Mutating a minibinder against Methanoregula ferredoxin

The target is a ferredoxin from Methanoregula: MEQVPWYEWNIYCAQMLHAKTGRRKGVYMKVTIDRKQCVSCGSCWDSCPELFVQNEKDSFSQIVPEYQENGDPAKSTEIPDTTSCARDAADLCPATIITIVE

The starting design is an 85-residue helical minibinder: DEEYLERVLKKFYKKYGVDPEYVKKQIKKIRKKLKSKEGRRKMKKLLKKMVKRVEEYEKNGMSEENLKKLVTIIISAFQAYKEAN

Predicted complex (target, then binder):
């Protein structure tokens, strides 16, 4: 390993420490919905309309098309972990069908 | 108010019915959300919205099968809410 400047060494060590703990907290998350268990209560798209919308054909919650992974209404792309309403939606969902993977 | 929710949910229960075993499972999951005062406040607000949403869906022709699923969740949440308070 080549020597790095001291200020870059501190950044490097912080990044390595987070990687070694096996968790990348606060960077990105993925959101999934078990849509077959959705009851169309509306809590997710009421609390987090930027990420959730009701599908007009089946009435179930879906990830907004902008953030769908490969057009999958049940899966988001990786999104910044600063989207706090996604956690609120998952916590409030009475059917407990929203999962956040970090 | 809780009296209003009780009256409306009794009507929904009579109309759609629920599976008691499924209600028991849902209450266990919902209980975790009600440990805090904020969680209980949010659930009370959500219960009122969900009841209104059933009425909207009835007018808009949602299937009885899907309505039964939503009503079941509402009844489970209301039971968990009453237990937490």
């Amino acid at each position: 390993m080549e020597q790095v400047p001291w200020y870059e060494w501190n950044i490097y060590c912080a990044q390595m420490l987070h990687a070694k703990t096996g968790r990348r907290k606060g960077v990105y998350m993925k959101v999934t919905i078990d849509r077959k268990q959705c009851v169309s209560c509306g809590s997710c798209w009421d609390s987090c309309p930027e990420l959730f919308v009701q599908n007009e054909k089946d009435s179930f919650s879906q990830i907004v098309p902008e953030y769908q992974e490969n057009g999958d209404p049940a899966k988001s792309t990786e999104i910044p972990d600063t989207t706090s309403c996604a956690r609120d939606a998952a916590d409030l969902c009475p059917a407990t069908i929203i999962t956040i993977v970090e | 108010d809780e009296e209003y929710l009780e009256r409306v949910l009794k009507k929904f229960y009579k109309k759609y019915g629920v599976d008691p075993e499924y209600v028991k499972k849902q209450i266990k999951k919902i209980r975790k959300k009600l440990k805090s005062k904020e969680g209980r406040r949010k659930m009370k607000k959500l219960l009122k919205k969900m009841v209104k949403r059933v009425e909207e869906y009835e007018k808009n022709g949602m299937s009885e099968e899907n309505l039964k699923k939503l009503v079941t969740i509402i009844i489970s949440a209301f039971q968990a809410y009453k237990e937490a308070n």

The site centers on two target loops, C38 to G42 and P94 to T96, flanked by helical residues such as D46, D88, D91 and L92, and by Q54 on a strand. The binder faces it with helices 2, 3 and 4. All structures and binding changes here are computed, not measured. Each round mutates the best design so far, which I call the reference.

Round 1 is Q26I/R53W, which is predicted to compromise affinity severely. In the reference, binder R53 on helix 3 hydrogen bonds to the target's C41 backbone, packs on G42 and forms a salt bridge with D46, while Q26 on helix 2 only grazes target P94 and A95. The variant yields no reliable pose. Losing arginine's charge is a plausible cause, but the two mutations can't be separated.

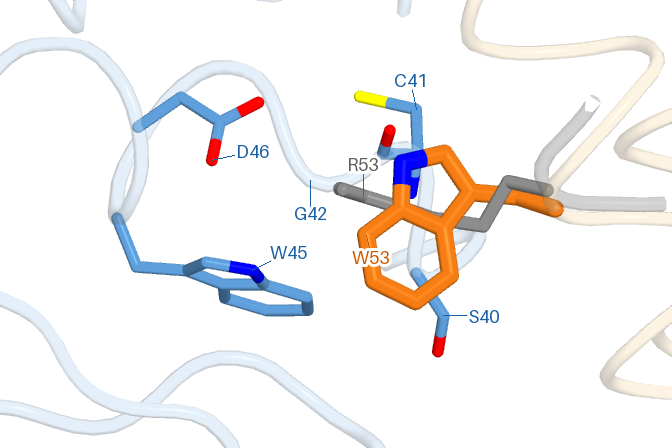
R53W near target C41, G42 and D46, with the old side chain gray, the new one orange and target residues blue. In every panel, a dashed line is a polar contact in that particular model; the text follows the consensus of the predictions, so the two can differ.

After Y57H/I73F in round 2, the binder is expected to lose much of its affinity. On helix 3, histidine keeps tyrosine's hydrogen bond to the target's S40 backbone, but not its packing on S40 or its bond to Q54. On helix 4, F73 touches the same target residues as isoleucine (V39, P94 and A95), yet binder K33 and L46 lose packing elsewhere. Histidine may be too short, phenylalanine too bulky, or both.

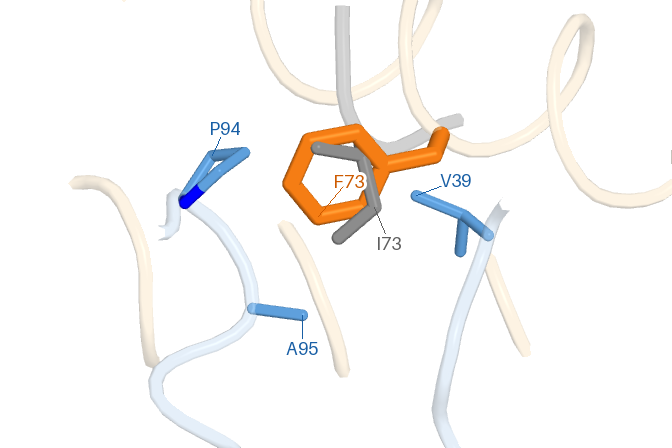
I73F beside target V39, P94 and A95.

In round 3, the binder bearing K68S/K69R outperforms the reference in predicted binding. Both sit on helix 4, and position 68 has no lasting target contact either way. K69 only brushes target V39, whereas R69 packs on it and hydrogen bonds to the backbone of K36, Q37 and C38. Arginine's guanidinium can reach several carbonyls at once, making it the likelier contributor. Both mutations carry forward.

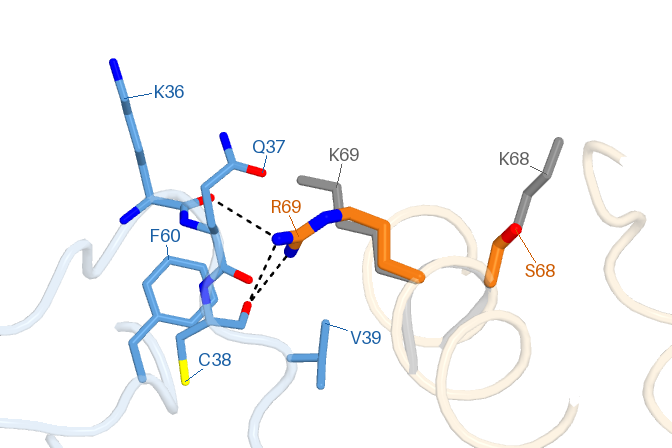
K69R and K68S with target K36, Q37, C38, V39 and F60.

When I73L is modeled in round 4, the complex is destabilized. Leucine still packs on target V39, P94 and A95, but the binder's other contacts rearrange: Q26 and I30 pick up target P94, L46 loses it, and K33 gives up its bonds to the target backbone at D91 and C93. The two side chains are isomers, so shape probably matters here.

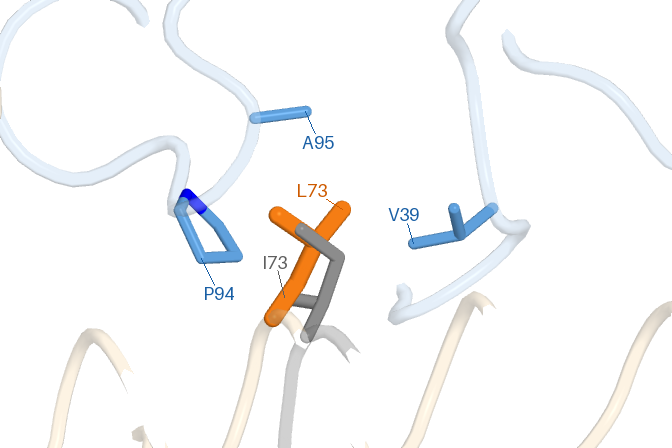
I73L against target V39, P94 and A95.

Round 5's I73V variant shows poorer predicted binding. Valine keeps isoleucine's beta branch and its packing on target V39 and P94 but, one carbon smaller, no longer reaches A95. It seems to underfill the spot.

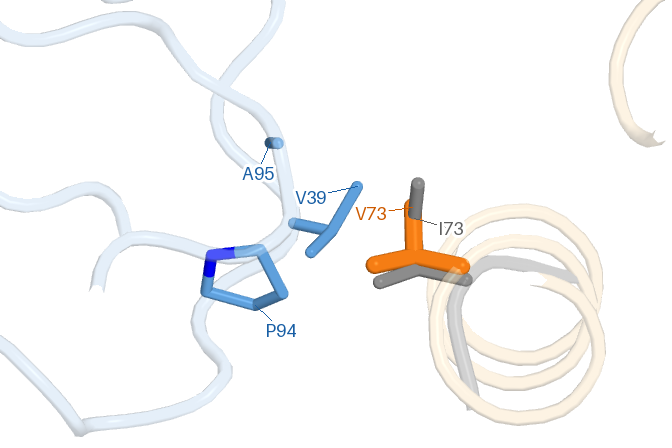
I73V against target V39, P94 and A95.

In round 6, R53S/N66A is predicted to leave the binder far less able to bind. Serine makes none of arginine's contacts with target C41, G42 and D46. On helix 4, A66 packs on target F60, which asparagine hardly touched, while binder K33, L46 and R69 each lose some contact. I suspect the missing arginine most, though it isn't isolated.

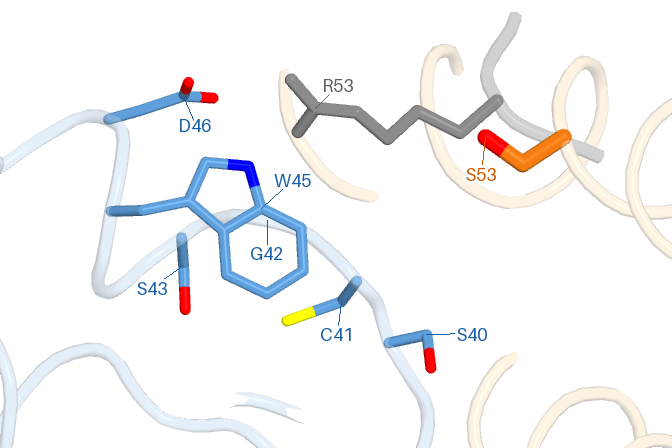
R53S facing target C41, G42 and D46.

Round 7's K29N mutation spares predicted affinity. Lysine and asparagine alike only skim target T96 from helix 2, which suggests a peripheral position. Binder K33 loses its packing on target D91 without evident cost, and the reference stays as it is.

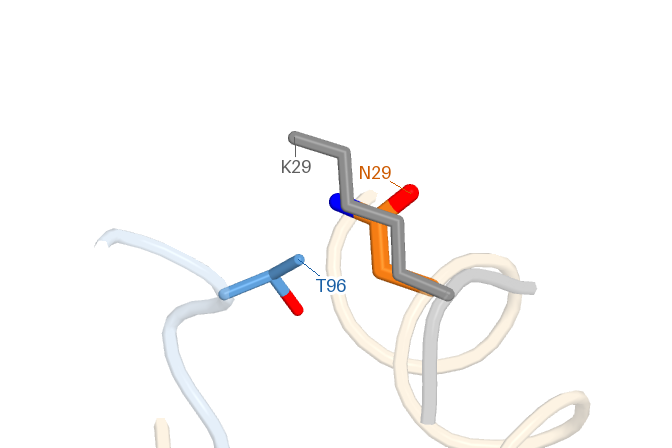
K29N near target T96.

After Y57E/I73W in round 8, a large loss in affinity is expected. No dependable pose emerges, so there are no new contacts to read. Glutamate removes the ring that lay on target S40, and tryptophan puts a much larger side chain where isoleucine met V39, P94 and A95. Either could be responsible.

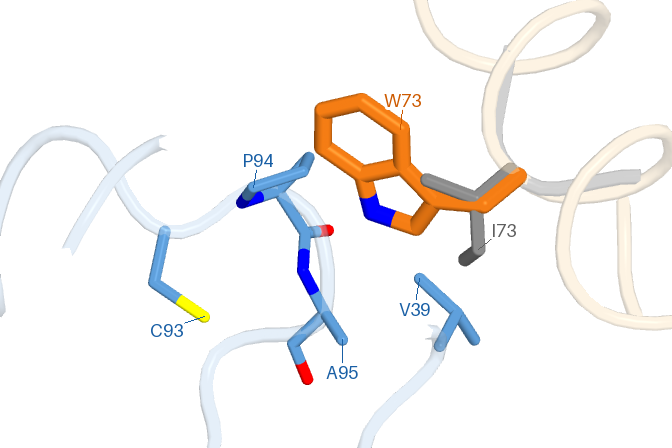
I73W, laid onto the earlier design's pose, with target V39, C93, P94 and A95.

In round 9, the binder bearing Y57E alone falls far short of the reference in predicted binding. Glutamate loses both the packing and the backbone bond at target S40, and merely grazes Q54. This mutation is thus enough for a large drop, whatever tryptophan did in round 8. Tyrosine probably suits the position because it offers a flat surface and a far-reaching hydroxyl together.

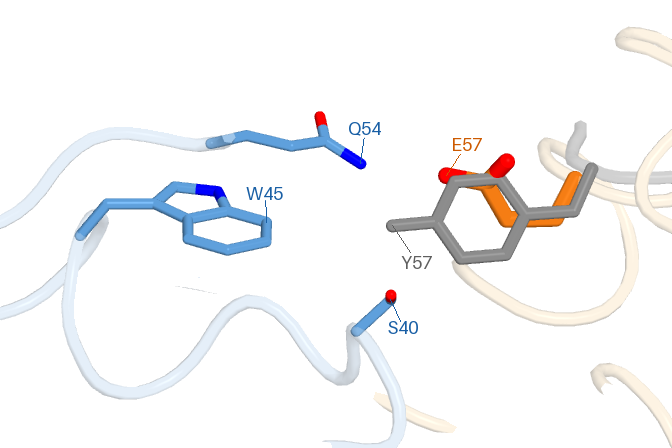
Y57E with target S40, W45 and Q54.

When K42F/L70A is modeled in round 10, the complex is strongly destabilized. On helix 3, F42 packs on target L92, where lysine had only light contact with D88 and L92. On helix 4, however, alanine gives up L70's packing on target V39 and C41, and binder R69 also comes off V39. Uncovering that hydrophobic patch may be the main cost, though losing a positive charge near target D88 could contribute.

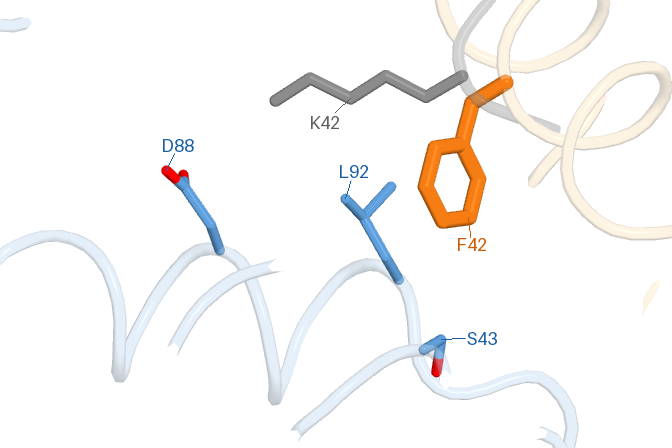
K42F near target S43, D88 and L92.

Round 11's Y22L/I73W variant shows much poorer predicted binding. Position 22 on helix 2 loses only a glancing contact with target Q37. W73 keeps target P94 but loses V39 and A95, and binder L46 comes away from L92 and P94. A larger side chain touching less suggests a poor fit, though Y22L may share the blame.

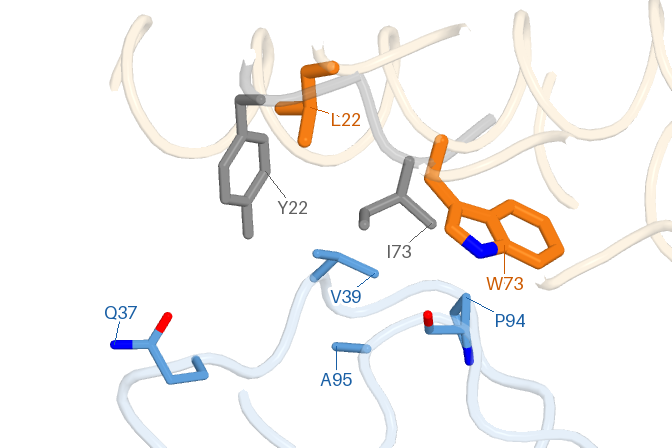
I73W and Y22L with target Q37, V39, P94 and A95.

In round 12, M43V/R69Q is predicted to leave the binder much less able to bind. Valine on helix 3 drops methionine's faint contact with target L92. Glutamine, shorter than arginine and neutral, loses the backbone bonds to target K36, Q37 and C38 and only brushes C38 and V39. That fits round 3 in pointing to R69, although neither round changes it alone.

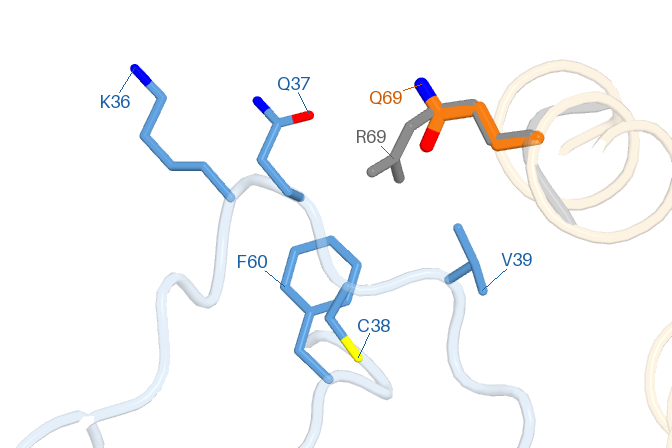
R69Q beside target K36, Q37, C38, V39 and F60.

Round 13's K33S/N85Q mutations boost predicted affinity. Position 85, at the binder's C-terminus, stays clear of the target. On helix 2, serine keeps lysine's packing and backbone bond at target D91 but loses the bond to C93. Binder Q26 and I30 now engage target P94, and K29 packs on T96, while L46 loses P94 and R69 loses its bonds to K36 and C38. Perhaps the smaller side chain lets helix 2 settle closer, although similar P94 contacts appeared in round 4 without a benefit. The pair joins the reference.

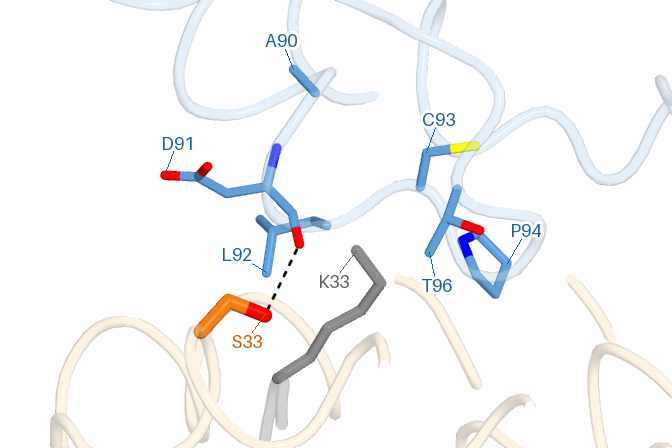
K33S with target D91, L92, C93, P94 and T96.

After G39M in round 14, the binder is expected to gain affinity. Glycine on helix 3 scarcely reaches target L92, whereas methionine packs on both D91 and L92. Binder R69 regains its bond to target C38, and K42 loses packing on D88. Methionine probably fills empty space, and it also favors a helix more than glycine does. It is kept.

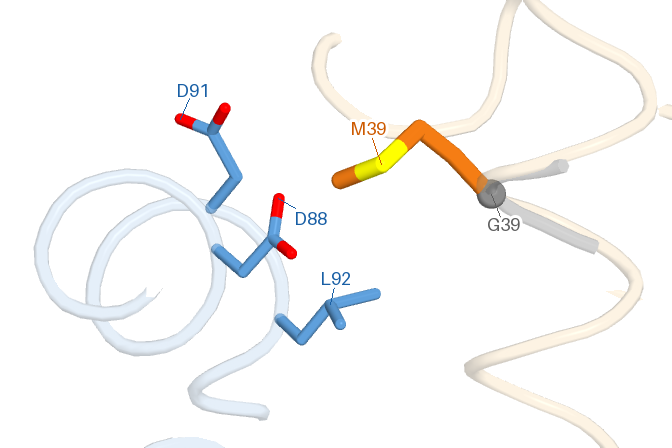
G39M with target D88, D91 and L92.

In round 15, the binder bearing L70Y underperforms the reference in predicted binding. Tyrosine holds on to target V39 but loses C41. Binder I30 and L46 gain some packing, but S33 loses its bond to target D91, K42 its salt bridge with D88, and L46 its contact with L92. The larger ring may shift the binder across the site.

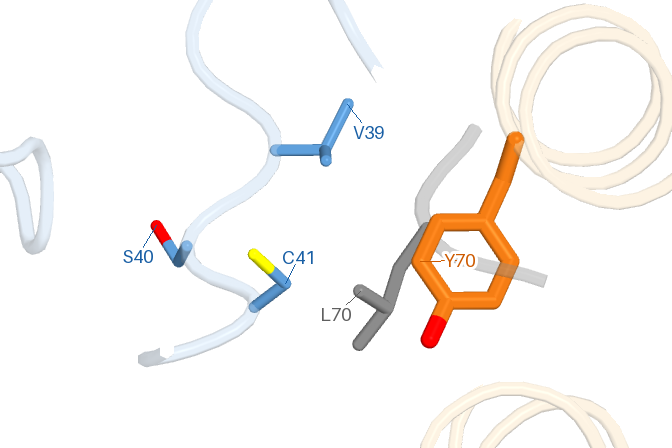
L70Y beside target V39, S40 and C41.

When M43L/R53Y is modeled in round 16, the complex is destabilized. Leucine weakens the packing that binder M43 now makes on target L92. Tyrosine packs on target C41, G42 and D46 and hydrogen bonds to W45 and D46, but lacks arginine's salt bridge and C41 backbone bond. The new contacts apparently don't make up for what the pair removes.

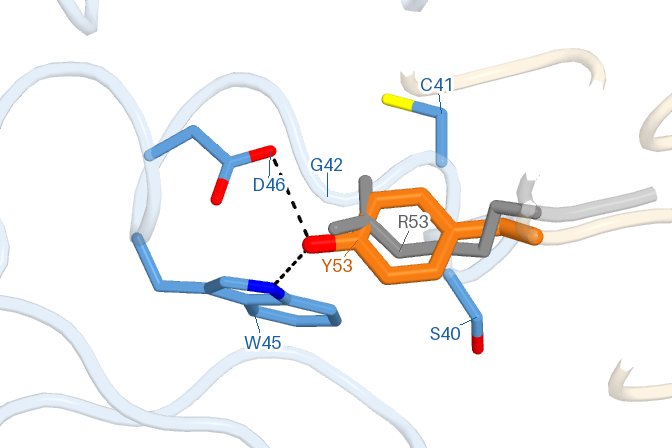
R53Y with target C41, G42, W45 and D46.

The best design overall comes from round 14 and carries K33S/G39M/K68S/K69R/N85Q. It has a confidently modeled interface and is predicted to bind far better than the start: DEEYLERVLKKFYKKYGVDPEYVKKQIKKIRKSLKSKEMRRKMKKLLKKMVKRVEEYEKNGMSEENLSRLVTIIISAFQAYKEAQ

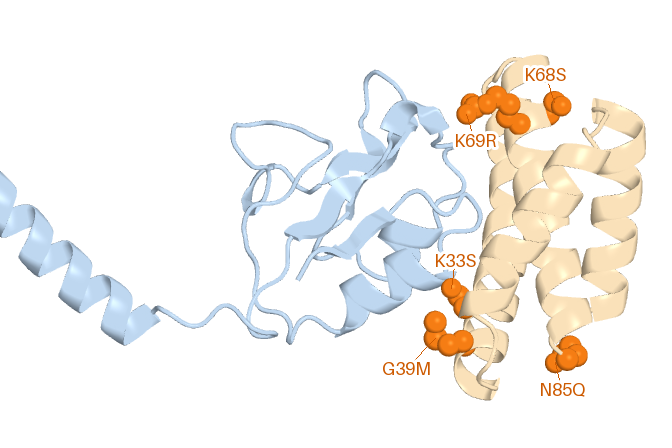
The whole final complex, with the target pale blue, the binder pale orange and side chains that differ from the start as orange spheres.

For this target, the predictions favor aliphatic packing ringed by hydrogen bonds to exposed backbone. Binder I73 fits target V39, P94 and A95 better than leucine or valine, and L70 covers V39 and C41 better than tyrosine. Binder M39 adds packing on target L92 alongside M43 and L46, while M50 lies on C41 and P94.

Around that core, the models favor binder Y57 for target S40 and Q54, R53 for the C41 backbone and D46, and R69 for the C38 backbone. A small serine at binder 33 appears to suit target D91, with Q26 bonding to P94 through T96 and K42 pairing with D88. The support for R53, R69 and S33 comes from paired mutations, so it is less direct. The predictions argue against glutamate at binder 57, aromatics at 70 or 73, shrinking either of those two residues, and giving up either interface arginine.